A mostly helical surface that mixes charged side chains with nonpolar ones poses a chemical problem: a binder must cover the greasy parts while finding partners for the polar groups it buries. Here that surface belongs to a MarR family transcriptional regulator from Actinomycetes, and the binder is a nanobody.

Target sequence: MYMSDDNKPIGWWLKELDRLIEASLDSVLATEGLSRRQWQALNAASEEQPIAVALAPFLAGDPAELAAVTDPLAGRGWLDGEQLTPAGRAALDRLTERMTAQRRRLTAGIDATEYAMAVDVLRRMAVNARS

Starting nanobody: QVQLVESGGGSVQAGGSLRLSCAASGTTYLIVKLGWFRQAPGKEREGVAALNRDDGKTYYADSVKGRFTVSLDNAKNTVYLQMNSLKPEDTALYYCAATEAPAGGSLRPDRYDYWGQGTQVTVSA

Predicted starting complex, target first:
Amino acid sequence: MYMSDDNKPIGWWLKELDRLIEASLDSVLATEGLSRRQWQALNAASEEQPIAVALAPFLAGDPAELAAVTDPLAGRGWLDGEQLTPAGRAALDRLTERMTAQRRRLTAGIDATEYAMAVDVLRRMAVNARS
Amino acid sequence: QVQLVESGGGSVQAGGSLRLSCAASGTTYLIVKLGWFRQAPGKEREGVAALNRDDGKTYYADSVKGRFTVSLDNAKNTVYLQMNSLKPEDTALYYCAATEAPAGGSLRPDRYDYWGQGTQVTVSA
């Protein structure tokens, strides 16, 4: 039996929303030609965190993979070693502005009470599923 | 609009502990980062500790690492700062701040959109 959007269960919506949120991030990064690892590197630099440490969960300590992420950013003048340059900060600001706009769009027409209720319900379901 | 109200400030002797609270209200679901900042007389406002709600990562100024802990109760929209082993140089007006921005310097005051009125912490020798 085919289900319309109105009849899809919560599990379908969780997967679909996760996919759409992930696609939205990728869309923002594409406006600057960036991969997710490159965005994480810029953010780590903005936090004065070693980029190698920040990316370790994804790169398995491979220096060549780290360089493949950071060298293009340095080539754009956005990184100077481990430090975010003024141009890199400007790029990060453009990305965060677009991300913020997309987050506001995601919650358009949804008030604070509705949002809080949805989050609480999902949290309680997660607790039940672990039990 | 987000409103932030700090509490828990006071006077304590060096080596003591205090716990600051910051209750957030309004459109809090848009907030990505919550942070604590401080300003001592004659000094500029500086970042102390911050928390990113999306990934749970925390950030600390070097001067407070190992002594201060930031935490969040999402159900109560309240961020806390547990301050242990307090020193006279921790004396300052402490501010809670919040931002909708998902990235960018978490301990930088210029990255934060909403600010509380502050709560005084005084540490005597």
């Amino acid at each position: 039996m085919y289900m319309s959007d109105d009849n899809k269960p919560i599990g379908w919506w969780l997967k679909e929303l996760d996919r759409l949120i992930e696609a939205s991030l990728d869309s923002v990064l594409a406006t600057e030609g960036l991969s997710r690892r490159q965005w994480q590197a810029l953010n780590a630099a903005s936090e004065e965190q070693p980029i190698a440490v920040a990316l370790a969960p994804f790169l398995a300590g491979d220096p060549a993979e780290l360089a493949a992420v950071t060298d293009p950013l340095a080539g754009r003048g956005w990184l100077d070693g481990e430090q975010l340059t003024p141009a890199g900060r400007a790029a990060l600001d453009r990305l965060t502005e677009r991300m913020t706009a997309q987050r506001r769009r995601l919650t358009a027409g949804i008030d604070a009470t509705e949002y809080a209720m949805a989050v609480d319900v999902l949290r309680r379901m997660a607790v039940n599923a672990r039990s | 609009q987000v409103q932030l109200v700090e509490s828990g400030g006071g006077s304590v002797q060096a080596g003591g502990s205090l716990r600051l609270s910051c209750a957030a209200s309004g459109t809090t679901y848009l907030i990505v980062k919550l942070g604590w900042f401080r300003q001592a007389p004659g000094k500029e406002r500086e970042g102390v500790a911050a928390l990113n709600r999306d990934d749970g990562k925390t950030y600390y100024a070097d001067s407070v690492k190992g002594r201060f802990t930031v935490s969040l109760d999402n159900a109560k929209n309240t961020v806390y700062l547990q301050m242990n082993s307090l020193k006279p140089e921790d004396t300052a007006l402490y501010y809670c701040a919040a931002t909708e921005a998902p990235a960018g310097g978490s301990l930088r005051p210029d990255r934060y959109d909403y600010w509380g009125q502050g709560t005084q912490v005084t540490v005597s020798a």

Every structure and effect on binding here is a computed estimate, and none has been measured. Residues are numbered sequentially along each chain, not by an antibody scheme. Mutations are always in the binder, and each mutant is compared with the working design, the best so far.

## Mutant 1

If the binder carried Y29K in CDR1, would it bind more strongly? No, predicted binding is far weaker. The tyrosine rests against target T107, A112 and Y115. Lysine hydrogen-bonds to the backbone of T107 and I110 but loses A112. A positive charge may suit this partly nonpolar patch poorly.

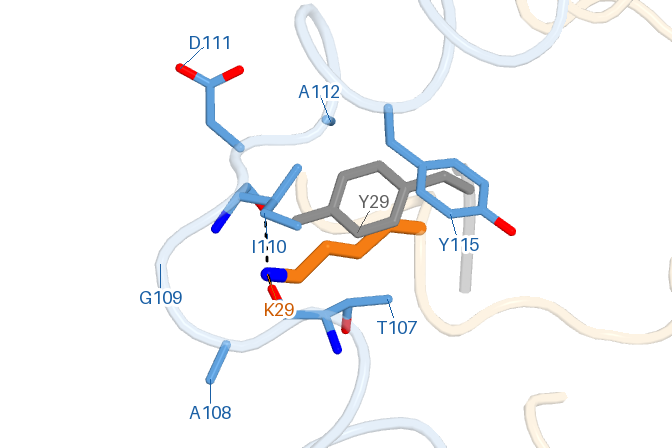
Y29K near target T107, I110, A112 and Y115, with the old side chain gray, the new one orange and target residues blue. These views use one predicted model apiece and draw its polar contacts as dashes; the discussion ignores those that don't recur across predictions.

## Mutant 2

Imagine Y29N together with G104P in CDR3. How would affinity compare? It is predicted to be far lower. The binder cannot be placed reliably, so the new contacts are unknown. Losing the ring beside target Y115 or stiffening CDR3 could each be responsible.

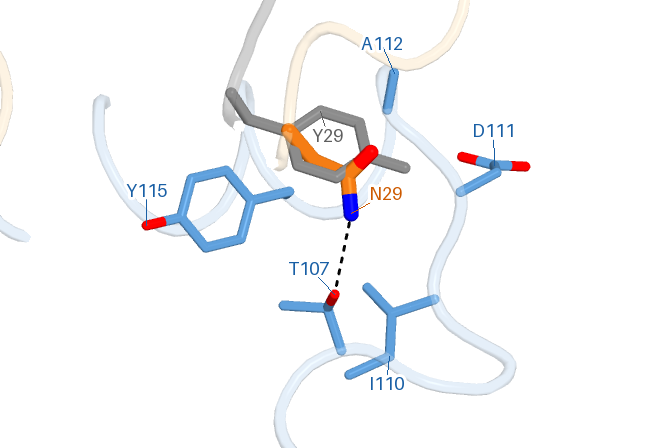
Y29N near target T107, A112 and Y115.

## Mutant 3

True or false: D54W with Y59H, both in CDR2, weakens binding. True, in the prediction. D54 forms a salt bridge with target R103, whereas tryptophan finds no lasting partner, and binder V32 also loses R103. H59 touches target E47 as tyrosine does. The lost bridge is a plausible cause, though neither mutation is tested alone.

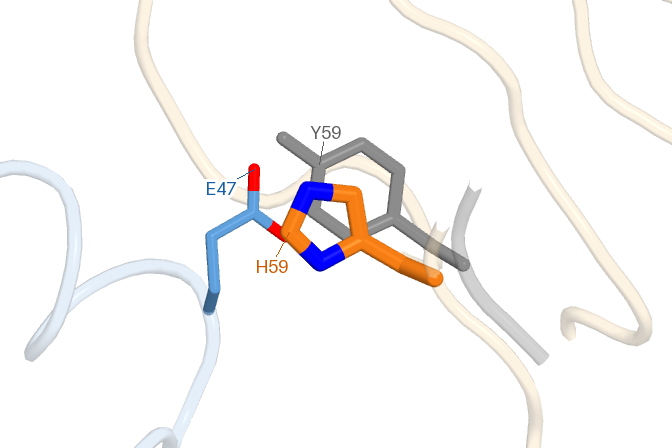
Y59H beside target E47.

## Mutant 4

Would Y29R with L107V in CDR3 strengthen binding? No, modelled binding is far weaker. Binder L107 only grazes target E47, and the mutant's placement is too uncertain to read contacts from. Arginine may share lysine's difficulty at position 29, but the mutations cannot be separated.

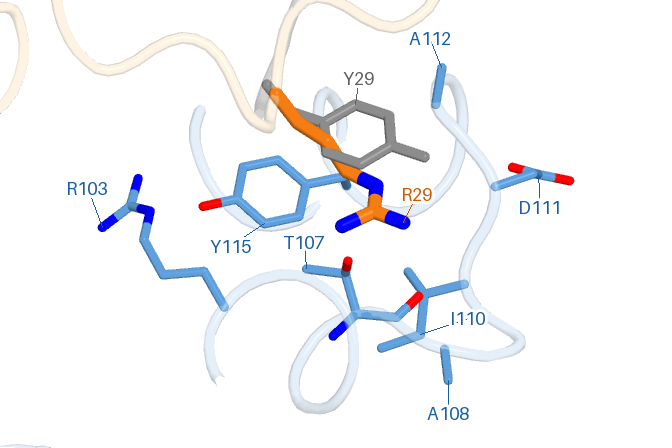
Y29R near target T107, A112 and Y115, with the mutant laid onto the earlier design's pose.

## Mutant 5

Suppose the binder differs only by Y29Q and Y59F. How does affinity compare? Predicted affinity is higher, and both mutations enter the working design. Q29 keeps tyrosine's neighbors, adds target D111, and hydrogen-bonds to the backbone of target I110 and A112, a natural role for a neutral amide. Its own backbone bonds to target R103. F59 still lies against target E47, and framework N74 gains target V119. This pair alone cannot assign the credit.

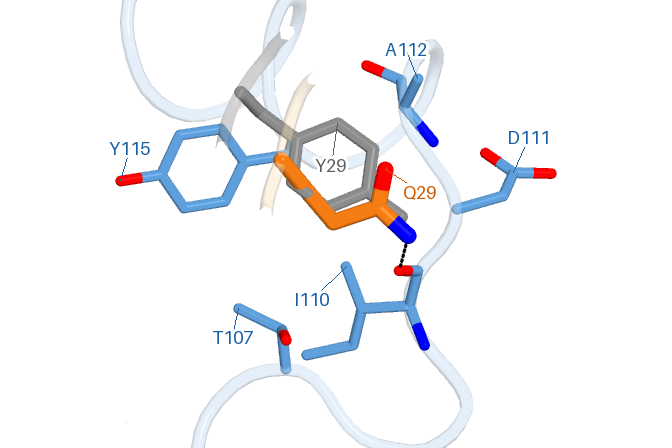
Y29Q among target T107, I110, D111, A112 and Y115.

## Mutant 6

True or false: G104I makes a weaker binder. True, as modelled. Glycine skims target N43, S46, R89 and L92, while isoleucine only brushes S46, D93 and T96. Binder E100 gains a backbone hydrogen bond to target T100, but the added bulk finds no snug fit and may restrict a turn that suits glycine.

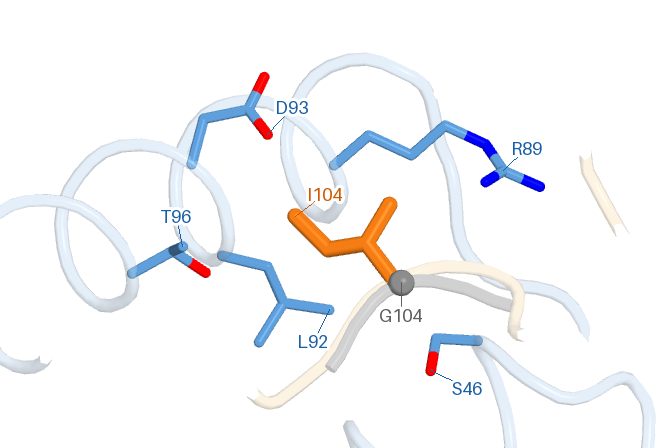
G104I near target S46, L92, D93 and T96.

## Mutant 7

With S106H in CDR3, would binding get stronger? No, it is expected to weaken. Histidine keeps serine's hydrogen bonds to target E47 and leans against it, while the backbone of binder G104 and G105 gains bonds to target N43 and E47, respectively. Binder K33 loses its salt bridge to E47. These mixed changes do not clearly explain the decline.

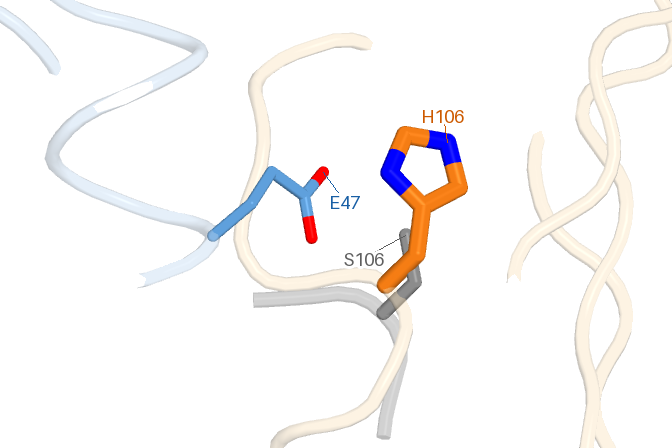
S106H beside target E47.

## Mutant 8

Picture a version with only P102V in CDR3. What happens to affinity? Computed affinity rises, and V102 joins the working design. Proline contacts target T96 and M99. Valine extends this to T100 and R103 and forms a backbone hydrogen bond to T100, plausibly because it has the backbone NH that proline lacks. Binder Q29 gives up target T107, and binder A103 gives up target L92.

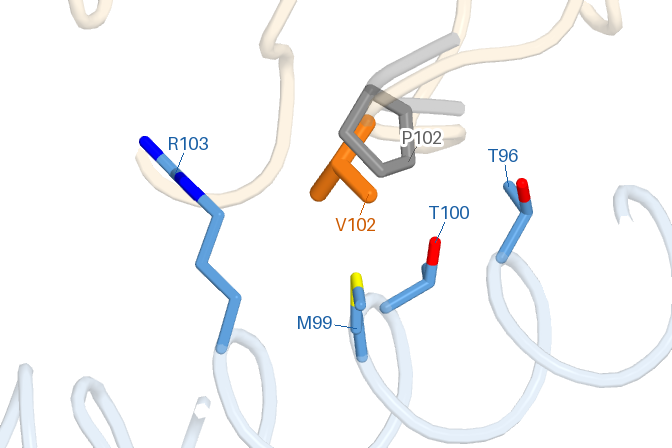
P102V against target T96, M99, T100 and R103.

## Mutant 9

True or false: G104N weakens binding. True, and the predicted loss is large. Asparagine presses against target S46 and L92, and binder V102 gains a backbone bond to target T96, but binder A103 loses target W39. As with isoleucine, a side chain here may disturb the loop's fit.

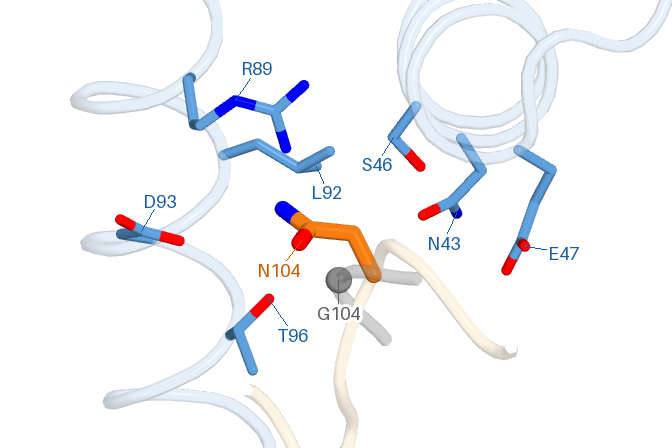
G104N near target N43, S46 and L92.

## Mutant 10

If Q29Y restored the original tyrosine, would binding improve? No, predicted binding weakens. The ring covers target T107, D111, A112 and Y115 and bonds to the I110 backbone, but the hydrogen bonds to R103 and A112 disappear, as does binder V102's bond to target T100. This isolates glutamine's advantage, which probably lies in hydrogen bonding.

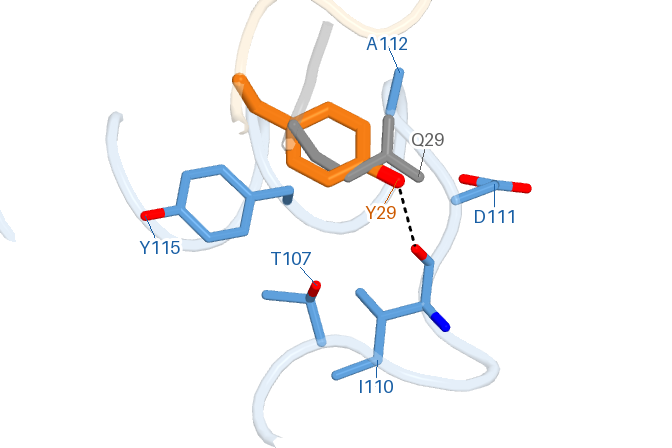
Q29Y among target T107, I110, D111, A112 and Y115.

## Mutant 11

Imagine V102W as the only change. How would affinity compare? It is computed to be far lower. Tryptophan touches target W39 and M99 but abandons T96, T100 and R103, and binder A103 loses W39. Although binder E100 picks up a backbone bond to target T100, the indole seems too large for valine's place.

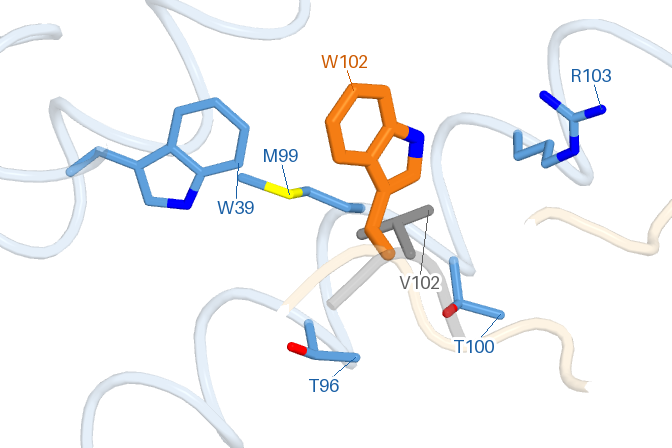
V102W near target W39, T96, M99, T100 and R103.

## Mutant 12

True or false: G26T in CDR1 with E100K in CDR3 weakens binding. True, by a wide predicted margin. T26 loses glycine's faint touch on target A112. K100 makes a backbone bond to target T100 but forfeits the salt bridge with target R104. Binder Q29 and V102 also lose hydrogen bonds. Charge reversal is the likely culprit, though G26T may contribute.

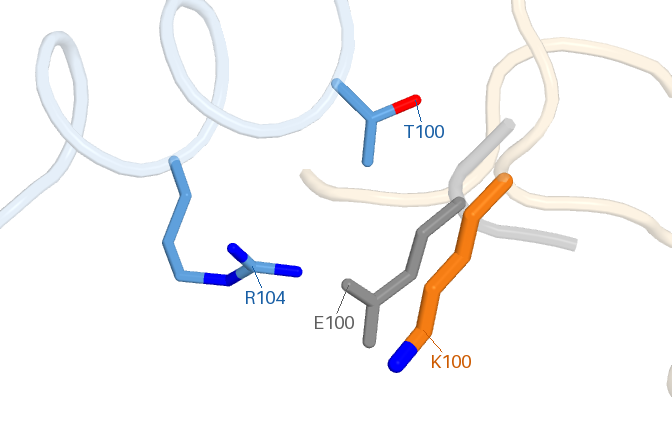
E100K near target T100 and R104.

## Mutant 13

Would F59N make the binder stronger? No, predicted binding stays about the same, and F59 is retained. The ring's contact with target E47 gives way to a hydrogen bond with that residue, apparently an even trade.

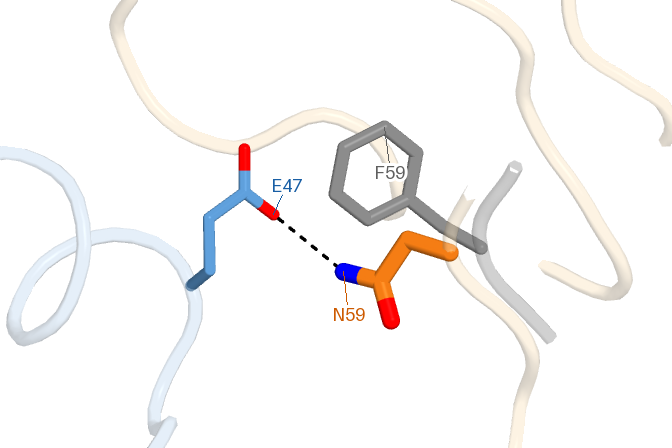
F59N beside target E47.

## Mutant 14

Consider a version differing only by G105Y in CDR3. How does its affinity compare? Modelled affinity is higher, and Y105 enters the working design. Glycine hardly reaches target S46 and E47, whereas tyrosine lies against S46 and L92 and bonds to E47 through its backbone. Binder R108 is no longer close to the like charge of target R89. Better packing and less repulsion may outweigh the loss of binder K33's salt bridge to E47.

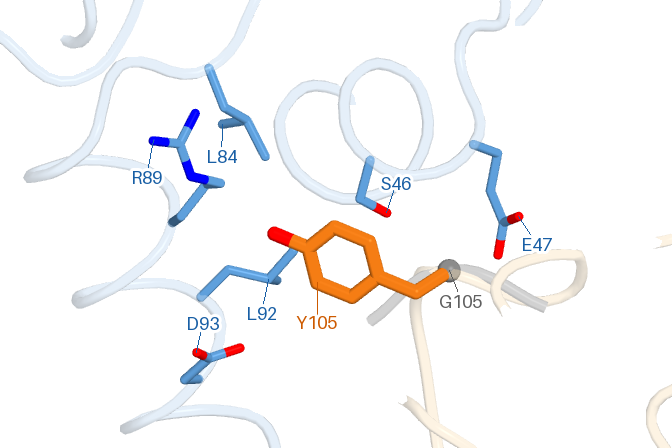
G105Y near target S46, E47, R89 and L92.

## Mutant 15

True or false: Y105H weakens binding. True, by prediction. Histidine touches target S46, E47 and E48 but loses L92 and the backbone bond to E47. Binder K33 regains its salt bridge, while binder N74 loses target V119. The smaller, more polar ring seems a poorer partner for leucine.

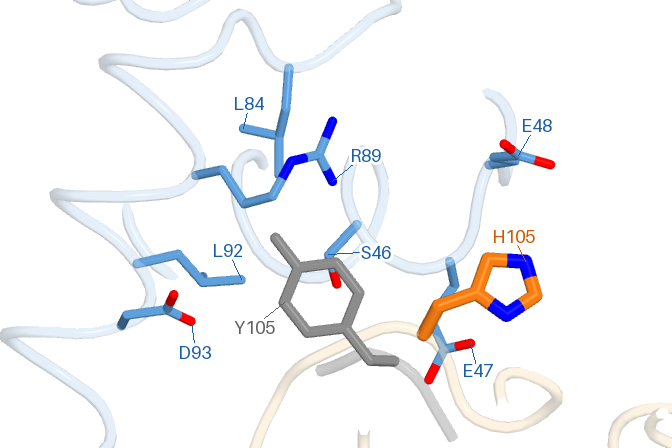
Y105H near target S46, E47, E48 and L92.

## Mutant 16

If the binder carried R53Y in CDR2, would it bind more strongly? No, expected binding is weaker. Arginine just grazes target Y115, and tyrosine makes no persistent contact. So small a change in contacts leaves the result unexplained.

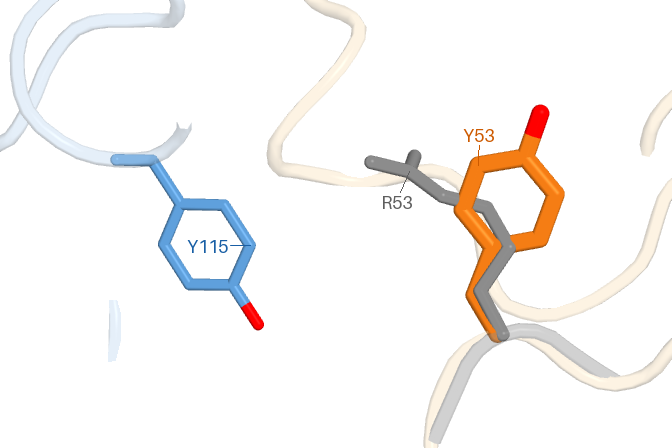
R53Y near target Y115.

## The final design

The best design overall is mutant 14, which carries Y29Q, Y59F, P102V and G105Y. It is predicted to bind far better than the start, with a confidently modelled interface.

Final nanobody: QVQLVESGGGSVQAGGSLRLSCAASGTTQLIVKLGWFRQAPGKEREGVAALNRDDGKTFYADSVKGRFTVSLDNAKNTVYLQMNSLKPEDTALYYCAATEAVAGYSLRPDRYDYWGQGTQVTVSA

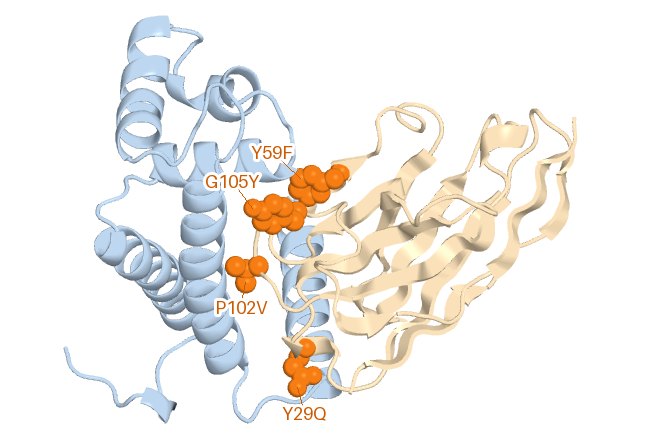
The final complex, with the target pale blue, the binder pale orange and side chains that differ from the start as orange spheres.

## What this target wants

The predictions favor glutamine at binder position 29, where a neutral amide can bond to the backbone of target I110 and A112 beside Y115. In CDR3 they favor a compact, nonpolar valine at 102 against target M99 and T100, glycine at 104, and tyrosine at 105 reaching target L92. Serine at 106 is preferred to histidine beside target E47, while position 59 accepts phenylalanine or asparagine.

The final model also pairs binder D54, E100 and R111 with target R103, R104 and D93, respectively, and sets binder A103 against target W39. These contacts look worth keeping, although none is tested by a single mutation at that position.

The predictions argue against positive charge at 29, great bulk at 102, replacing G104, histidine at 105 and tyrosine at 53. Extra contacts alone are a poor guide, since several mutants gain some and still have lower predicted affinity.